# Substitutions in an antibody Fv directed at a MaoC-like protein

The target is a bacterial MaoC-like domain-containing protein: MTDAAIVGRQYQCVVVDDLKRTQIVQYAGASGDYNPLHTDERYAVEVAKSPSVFAHGMLTAGMTAHGLRTLFGAAPVLRFGGRFLDKVWPGDSLTLTATVAGTQDQGDRHVVTLDLVTTNQRGRAVYKGSADLVLDPPTS

The starting Fv, numbered sequentially along each chain, is: VH: EVQLVQSGAEVKKPGASVKVSCKASGYNFEVYMMHWVRQAPGQGLEWIGGIIVASGAPIYRRKFQGRVTMTADTSTSTVYMELSSLRSEDTAVYYCARQDDYSLDYWGQGTLVTVSS VL: DVQVTQSPSSLSASVGDRVTITCRSSQSLTTNRGINALSWYLHKPGKAPQLLIYEASNRASGVPDRFSGSGSGTDFTLTISSLQPEDFATYYCMQALGRPLTFGQGTKVEIK

This is the structural model for those sequences.
Amino acid sequence: MTDAAIVGRQYQCVVVDDLKRTQIVQYAGASGDYNPLHTDERYAVEVAKSPSVFAHGMLTAGMTAHGLRTLFGAAPVLRFGGRFLDKVWPGDSLTLTATVAGTQDQGDRHVVTLDLVTTNQRGRAVYKGSADLVLDPPTS
Amino acid sequence: EVQLVQSGAEVKKPGASVKVSCKASGYNFEVYMMHWVRQAPGQGLEWIGGIIVASGAPIYRRKFQGRVTMTADTSTSTVYMELSSLRSEDTAVYYCARQDDYSLDYWGQGTLVTVSS
Amino acid sequence: DVQVTQSPSSLSASVGDRVTITCRSSQSLTTNRGINALSWYLHKPGKAPQLLIYEASNRASGVPDRFSGSGSGTDFTLTISSLQPEDFATYYCMQALGRPLTFGQGTKVEIK
Repeated sequence: MTDAAIVGRQYQCVVVDDLKRTQIVQYAGASGDYNPLHTDERYAVEVAKSPSVFAHGMLTAGMTAHGLRTLFGAAPVLRFGGRFLDKVWPGDSLTLTATVAGTQDQGDRHVVTLDLVTTNQRGRAVYKGSADLVLDPPTS
Repeated sequence: EVQLVQSGAEVKKPGASVKVSCKASGYNFEVYMMHWVRQAPGQGLEWIGGIIVASGAPIYRRKFQGRVTMTADTSTSTVYMELSSLRSEDTAVYYCARQDDYSLDYWGQGTLVTVSS
Repeated sequence: DVQVTQSPSSLSASVGDRVTITCRSSQSLTTNRGINALSWYLHKPGKAPQLLIYEASNRASGVPDRFSGSGSGTDFTLTISSLQPEDFATYYCMQALGRPLTFGQGTKVEIK
């Protein structure tokens, strides 16, 4: 990332295309979160009356965080967090929009605050958060 | 109940700007994308653009890129559309509309913008 | 860009008539989950557009059952089974598969 961070500038990337149930299962194994709403289709549909299983909230957060690496490479992340606005379903495609909310110079260390919104293929917001990243200072 | 209430009619000279507001109520404002659609006299509906309210990220139709600015204020649940360098062909009724899935399910009442010399 | 084209552009009809309006898309509007990203709207002068049909075939809340939608892929139809006096209006289809969102040119339904 060689562009200077300007307050209000936006960056976008796709963080998942056509989310698979197997990705949800993989996350369940990695996290140890086997809540049947995420892992047991029969329970989700028949008992909980959900249309299907759905992604863990933290899987959505994790895909959002991966989007920061896609956009900004190996830049150190000093802070990352947010809240879940809606469920994420198998078959969804998610896009991260990161907006520069502020910058702070600390000598040769340039800290950029980003507002984060992850939306599905219909423009529906599923996650809202923020992050602080260390980027190179502007060269100009 | 879901409501979208727009600001009142405007009369402008060519070259001026107009800013139309759309105040939302009755739903979680940050979840739904908001769109702007216009209808000029004798014409059909034309999409102008939309805004992801939670991020403030706009998406503009290419025709309007450079002349339109869409913003959202989550503290007042209000979206704005500002159109600059007005021409007579910008005379139209301007609507805000909420997107739910693949449709625009709720619409504002419309704001007539008249551009005349 | 995805274009949608309506037919006819206008029609004259009497109360009680069956009315059919078609909408053709330049590319398939069916998503990989089988959802048709097409909707139908009614628009009267001085009023906001009203959603009638979403996802090609589902009536929106409060819409009378004389309105029905059908079709998939590229070809879609709005049917009014028995036209009522309040149905004289302009009808639009809209695709929301991708951006820009695009509307058909409209079909004006007038009293014969």

All structures and binding outcomes described here come from prediction, and none has been measured.

1. The first mutant has phenylalanine in place of both heavy Asp100 and heavy Tyr102, and threonine in place of heavy Asp105. Against the target, it is predicted to perform far worse than the starting design, which remains the working design. Originally, Asp100 forms a salt bridge with target Arg124, Tyr102 rests against target Arg122, and Asp105 has no consistent contact. The mutant cannot be placed reliably on the target. Loss of the charge pair is a plausible cause, although the three effects cannot be separated.

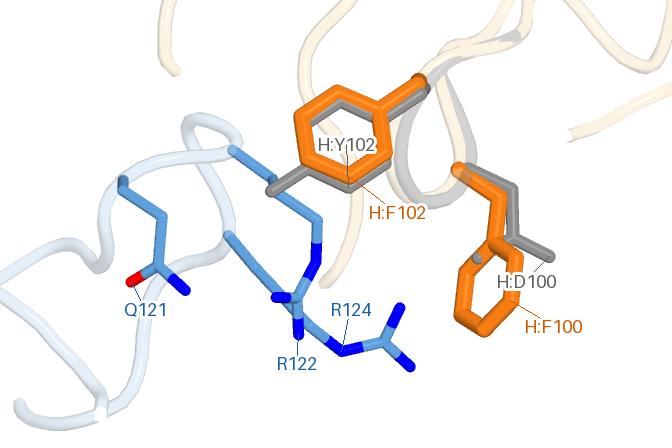
Phenylalanines at heavy 100 and 102, overlaid on the earlier pose near target Gln121, Arg122 and Arg124, with old side chains gray, new ones orange and target residues blue. Dashes in these pictures mark polar contacts in a single prediction; some don't hold up in repeat predictions, and the text doesn't count them.

2. Threonine in place of heavy Glu30 accompanies phenylalanine in place of heavy Tyr102. All told, this mutant is expected to bind far more weakly. Glu30 pairs with target Arg83 and Lys128, salt bridges that a short, neutral threonine cannot supply, while phenylalanine removes only a hydroxyl. No dependable complex emerges to show which loss matters.

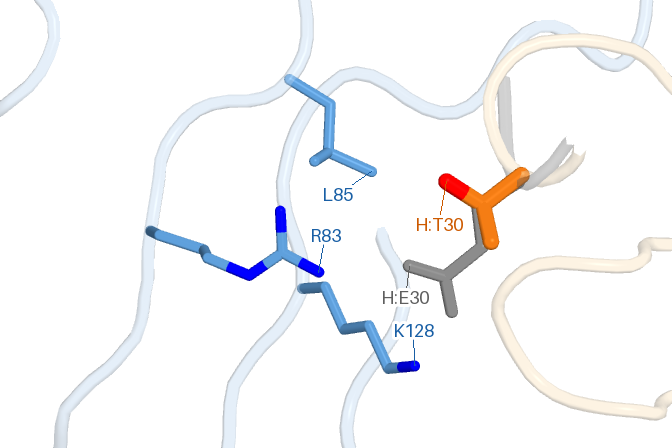
Threonine at heavy 30, overlaid on the earlier pose near target Arg83, Leu85 and Lys128.

3. With leucine in place of heavy Asp100 and phenylalanine in place of heavy Tyr102, computed affinity decreases sharply relative to the working design. The binding mode is unresolved, but leucine offers no charge to complement target Arg124. Every mutant so far also carries Phe102, so the change beside target Arg122 remains a possible common cause.

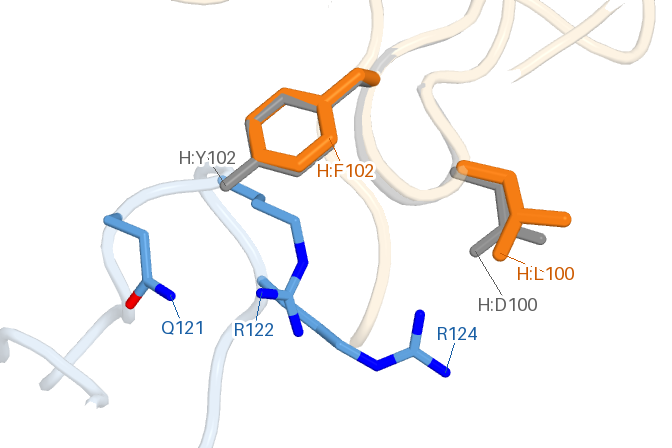
Leucine at heavy 100 and phenylalanine at heavy 102, overlaid on the earlier pose near target Gln121, Arg122 and Arg124.

4. A mutant with isoleucine in place of heavy Tyr32, valine in place of heavy Ala54 and glycine in place of heavy Ser55 is modelled as a severely compromised binder. In the working design, Tyr32 lies against and hydrogen-bonds to target Arg124, Ala54 meets target Val117, and Ser55 meets target Thr97 and Val117. Isoleucine cannot make that bond, valine may crowd the surface, and glycine may loosen the loop, though no reliable structure confirms these explanations.

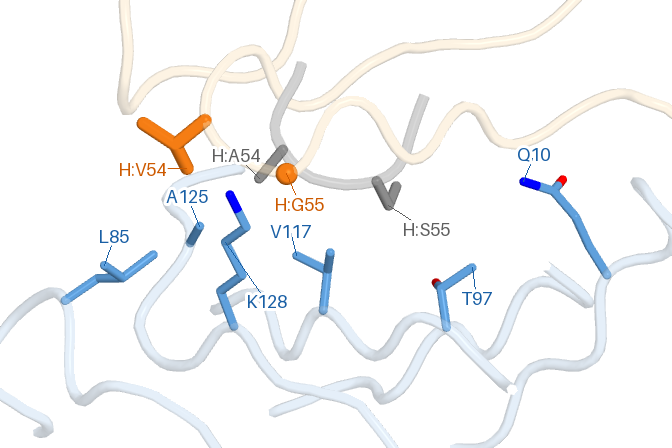
Valine at heavy 54 and glycine at heavy 55, with target residues including Thr97 and Val117.

5. Isoleucine in place of heavy Val31 is paired with glutamate in place of heavy Asp100. Against the target, this mutant is predicted to perform better than the working design. Ile31, like valine, packs against target Arg124 and shares a backbone hydrogen bond with target Ala125, while Glu100 retains the salt bridge to Arg124. Longer side chains may fit more comfortably, but the unchanged contacts do not explain the gain. Both substitutions are carried forward.

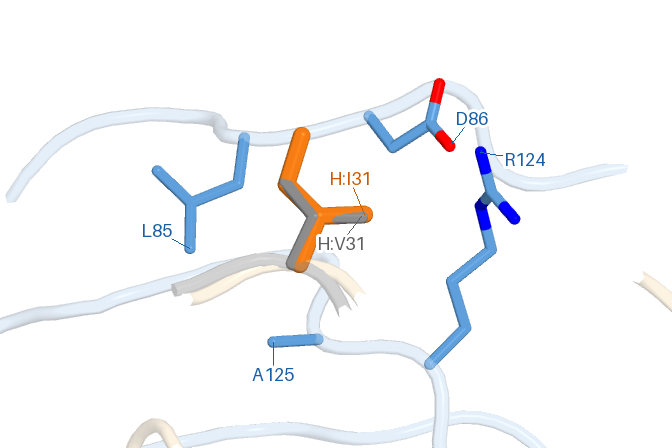
Isoleucine at heavy 31, with target Leu85, Asp86, Arg124 and Ala125.

6. This mutant carries methionine in place of heavy Ala54, arginine in place of light Asn32 and phenylalanine in place of light Arg33. Overall, its predicted binding is far weaker. In the updated working design, Asn32 hydrogen-bonds to target Asp18 and the backbone of target Gly91, Arg33 lies against target Trp89, and Ala54 adjoins target Val117. No convincing arrangement is found for the mutant, perhaps because larger residues disturb these close contacts.

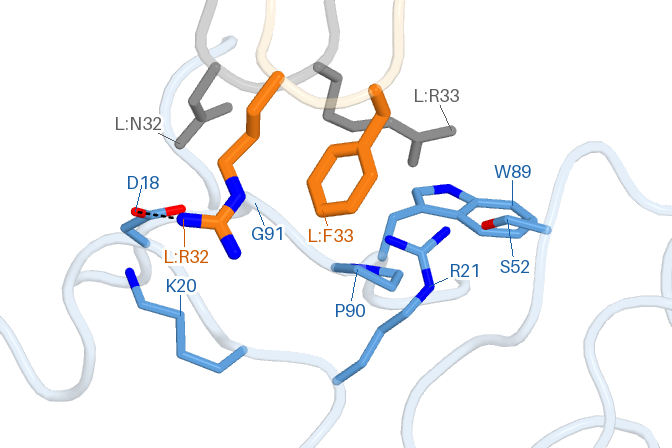
Arginine at light 32 and phenylalanine at light 33, with target residues including Asp18, Trp89 and Gly91.

7. With leucine in place of heavy Ile52 and glutamate in place of heavy Tyr102, expected affinity falls far below that of the working design. Ile52 sits against target Thr119 and Gly123, and Tyr102 now hydrogen-bonds to target Arg122 as well as packing against it. Glutamate could in principle pair with that arginine, yet the mutant's placement is uncertain. The aromatic ring, the branching of isoleucine, or both may be needed.

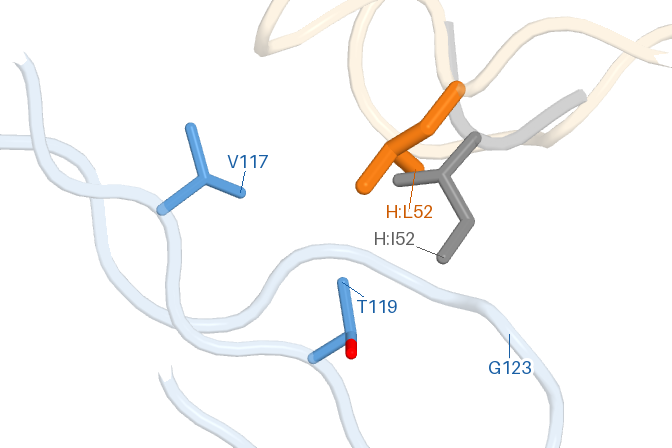
Leucine at heavy 52, with target Val117, Thr119 and Gly123.

8. Leucine in place of heavy Ala57, tyrosine in place of heavy Asp101 and histidine in place of light Asn32 give a binder modelled as greatly impaired. Ala57 only grazes target Gln10 and Gln12, whereas Asp101 forms a salt bridge with target Arg122. Removing that charge, or disrupting the hydrogen bonds of Asn32, could explain why no well-defined complex is obtained.

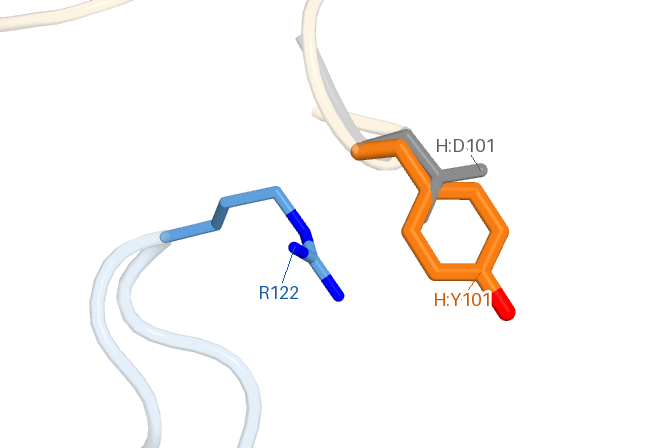
Tyrosine at heavy 101, with target Arg122.

9. The heavy chain receives glutamate in place of Ile31, histidine in place of Ile52 and asparagine in place of Ala57. Against the target, the mutant is computed to perform far worse than the working design. Its own contacts cannot be assigned. Ala57 makes little contact, so the likelier cause is polar groups replacing the nonpolar packing of Ile31 against target Arg124 and of Ile52 against target Thr119 and Gly123.

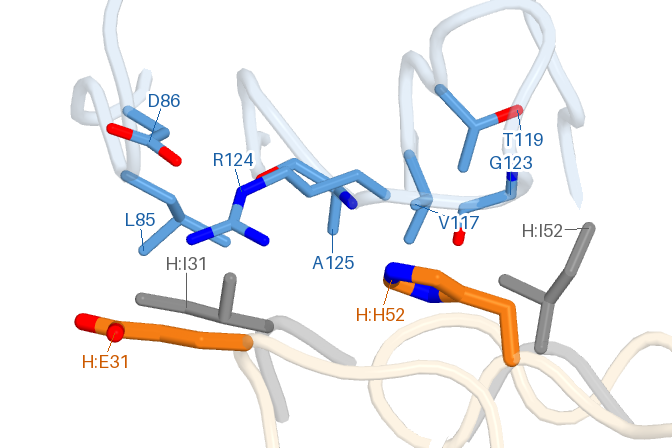
Glutamate at heavy 31 and histidine at heavy 52, overlaid on the earlier pose near target residues including Thr119, Gly123 and Arg124.

10. Valine in place of heavy Tyr102 joins threonine in place of light Asn32. All told, the mutant is predicted to bind far more weakly, and its orientation is unsettled. Valine lacks the ring and hydroxyl that engage target Arg122, and threonine may not reach target Asp18 and Gly91 as the asparagine amide does.

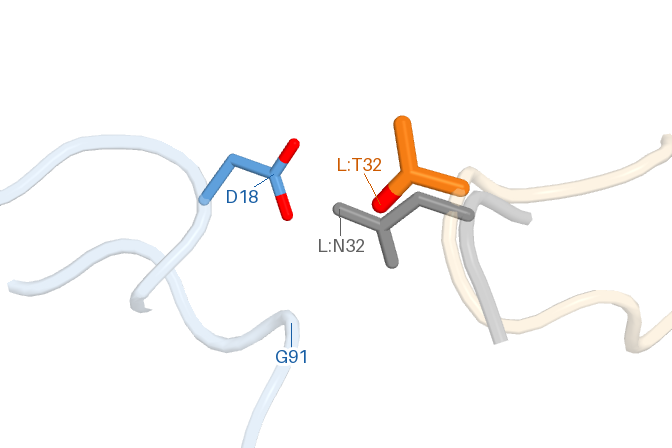
Threonine at light 32, overlaid on the earlier pose near target Asp18 and Gly91.

11. With valine in place of heavy Ala57 and alanine in place of heavy Pro58, predicted affinity increases over the working design. Val57 still only brushes target Gln10 and Gln12, but now also reaches target Thr97. Neither residue at position 58 makes a persistent contact. Elsewhere, light Arg33 gains a hydrogen bond to the backbone of target Pro90 and packing against target Gly91. A small adjustment of the overall fit may be responsible, and both substitutions are kept.

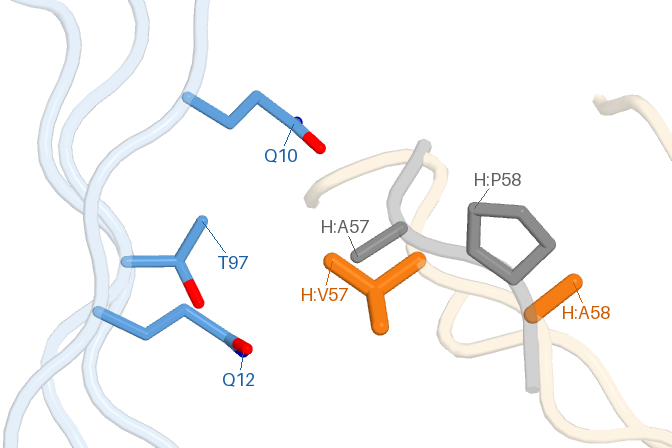
Valine at heavy 57 and alanine at heavy 58, with target Gln10, Gln12 and Thr97.

12. A mutant with glutamate in place of heavy Met33 and phenylalanine in place of heavy Glu100 is expected to behave as a much poorer binder. Met33 covers target Gly123, which offers no countercharge to a glutamate, and phenylalanine cannot maintain the salt bridge to target Arg124. Either change could account for the lack of a trustworthy bound structure.

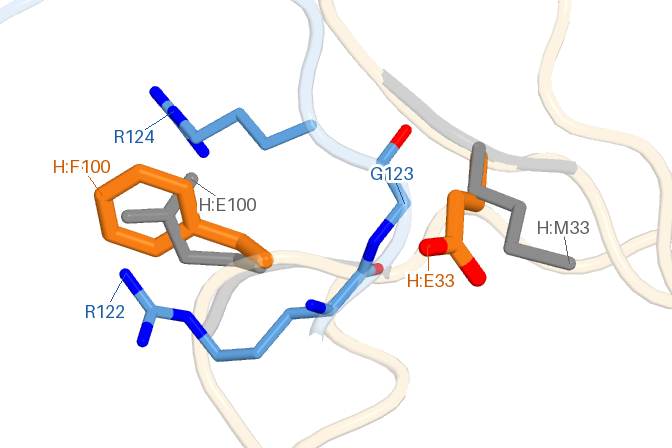
Glutamate at heavy 33 and phenylalanine at heavy 100, overlaid on the earlier pose near target Arg122, Gly123 and Arg124.

13. Valine in place of heavy Ile31 is combined with glutamate in place of heavy Gln99 and asparagine in place of light Gly98. This mutant is predicted to perform better than the working design, and replaces it. Whereas Gln99 scarcely reaches target Arg122, Glu99 packs against it and forms a salt bridge. Val31 keeps the contacts Ile31 now makes with target Leu85, Arg124 and Ala125 and adds target Asp86, while light 98 has no stable contact before or after. Target Arg122 also gains a hydrogen bond to the backbone of light Ala96, but loses its salt bridge to heavy Asp101 and hydrogen bond to heavy Tyr102, and comes near the like-charged light Arg99. The gains apparently outweigh these costs.

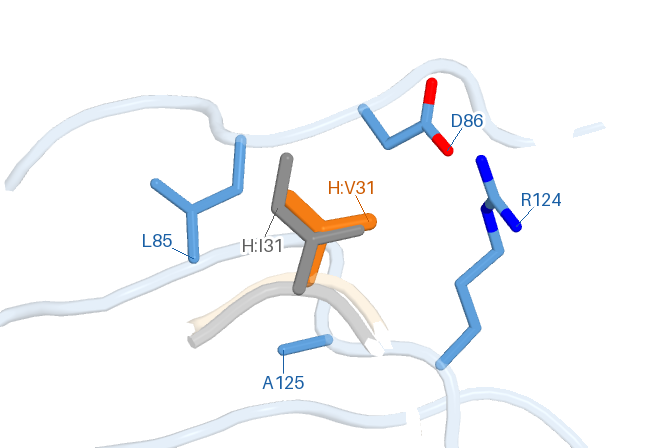
Valine at heavy 31, with target Leu85, Asp86, Arg124 and Ala125.

14. Isoleucine in place of heavy Val31 and glycine in place of light Asn98 reverse two of those substitutions. Overall, the mutant is computed to bind about as well as the working design, which is retained. Ile31 gives up the contact with target Asp86, heavy Tyr32 loses its hydrogen bond to target Arg124, and light 98 still has no steady partner. Since heavy Glu99 alone distinguishes this mutant from mutant 11, it probably accounts for the preceding gain.

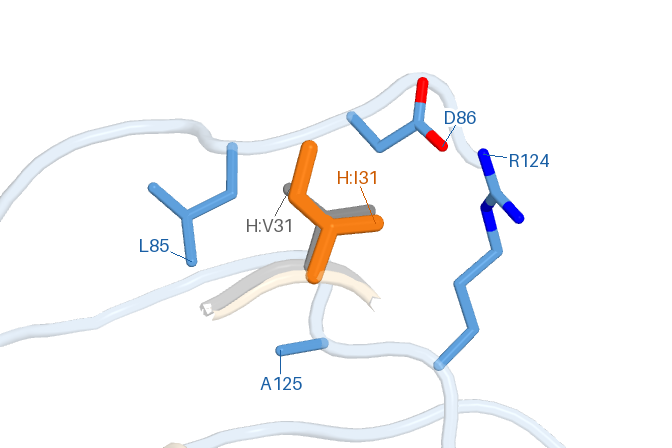
Isoleucine restored at heavy 31, with target Leu85, Asp86, Arg124 and Ala125.

The best design is mutant 13, which has a confidently modelled interface and is predicted to bind far better than the starting Fv. It differs from the start by heavy Val57, Ala58, Glu99 and Glu100 and light Asn98.

Its sequence is: VH: EVQLVQSGAEVKKPGASVKVSCKASGYNFEVYMMHWVRQAPGQGLEWIGGIIVASGVAIYRRKFQGRVTMTADTSTSTVYMELSSLRSEDTAVYYCAREEDYSLDYWGQGTLVTVSS VL: DVQVTQSPSSLSASVGDRVTITCRSSQSLTTNRGINALSWYLHKPGKAPQLLIYEASNRASGVPDRFSGSGSGTDFTLTISSLQPEDFATYYCMQALNRPLTFGQGTKVEIK

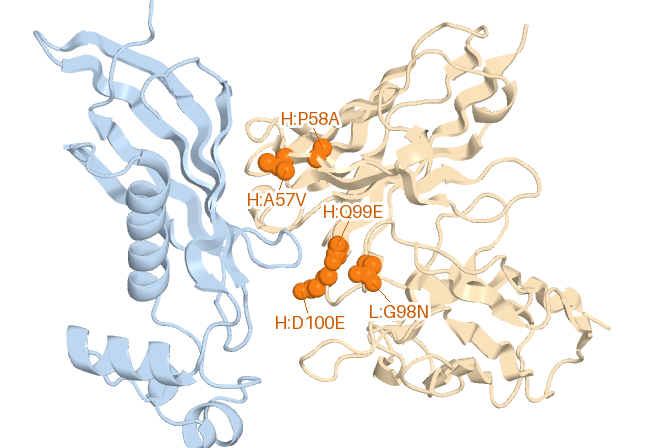
The whole final complex, with the target pale blue, the binder pale orange and side chains that differ from the start as orange spheres.

The predictions favor acidic residues facing this target's basic side chains: heavy Glu30 for Arg83 and Lys128, heavy Glu99 for Arg122, and heavy Glu100 for Arg124. Around these pairs, the favored heavy chains have tyrosines at 32 and 102 against the arginines, valine or isoleucine at 31, nonpolar Met33 and Ile52 over target Gly123, and small residues at 54 and 55 beside target Val117. Heavy Val57 and Ala58 are favored together at the margin, and light Arg33 ends up paired with target Asp92.

The predictions argue against removing the acids at heavy 30 and 100, putting polar or charged groups at the nonpolar contacts, enlarging heavy 54, and replacing heavy Tyr102 or light Asn32. These changes appear only in combination with others, so their individual costs remain uncertain.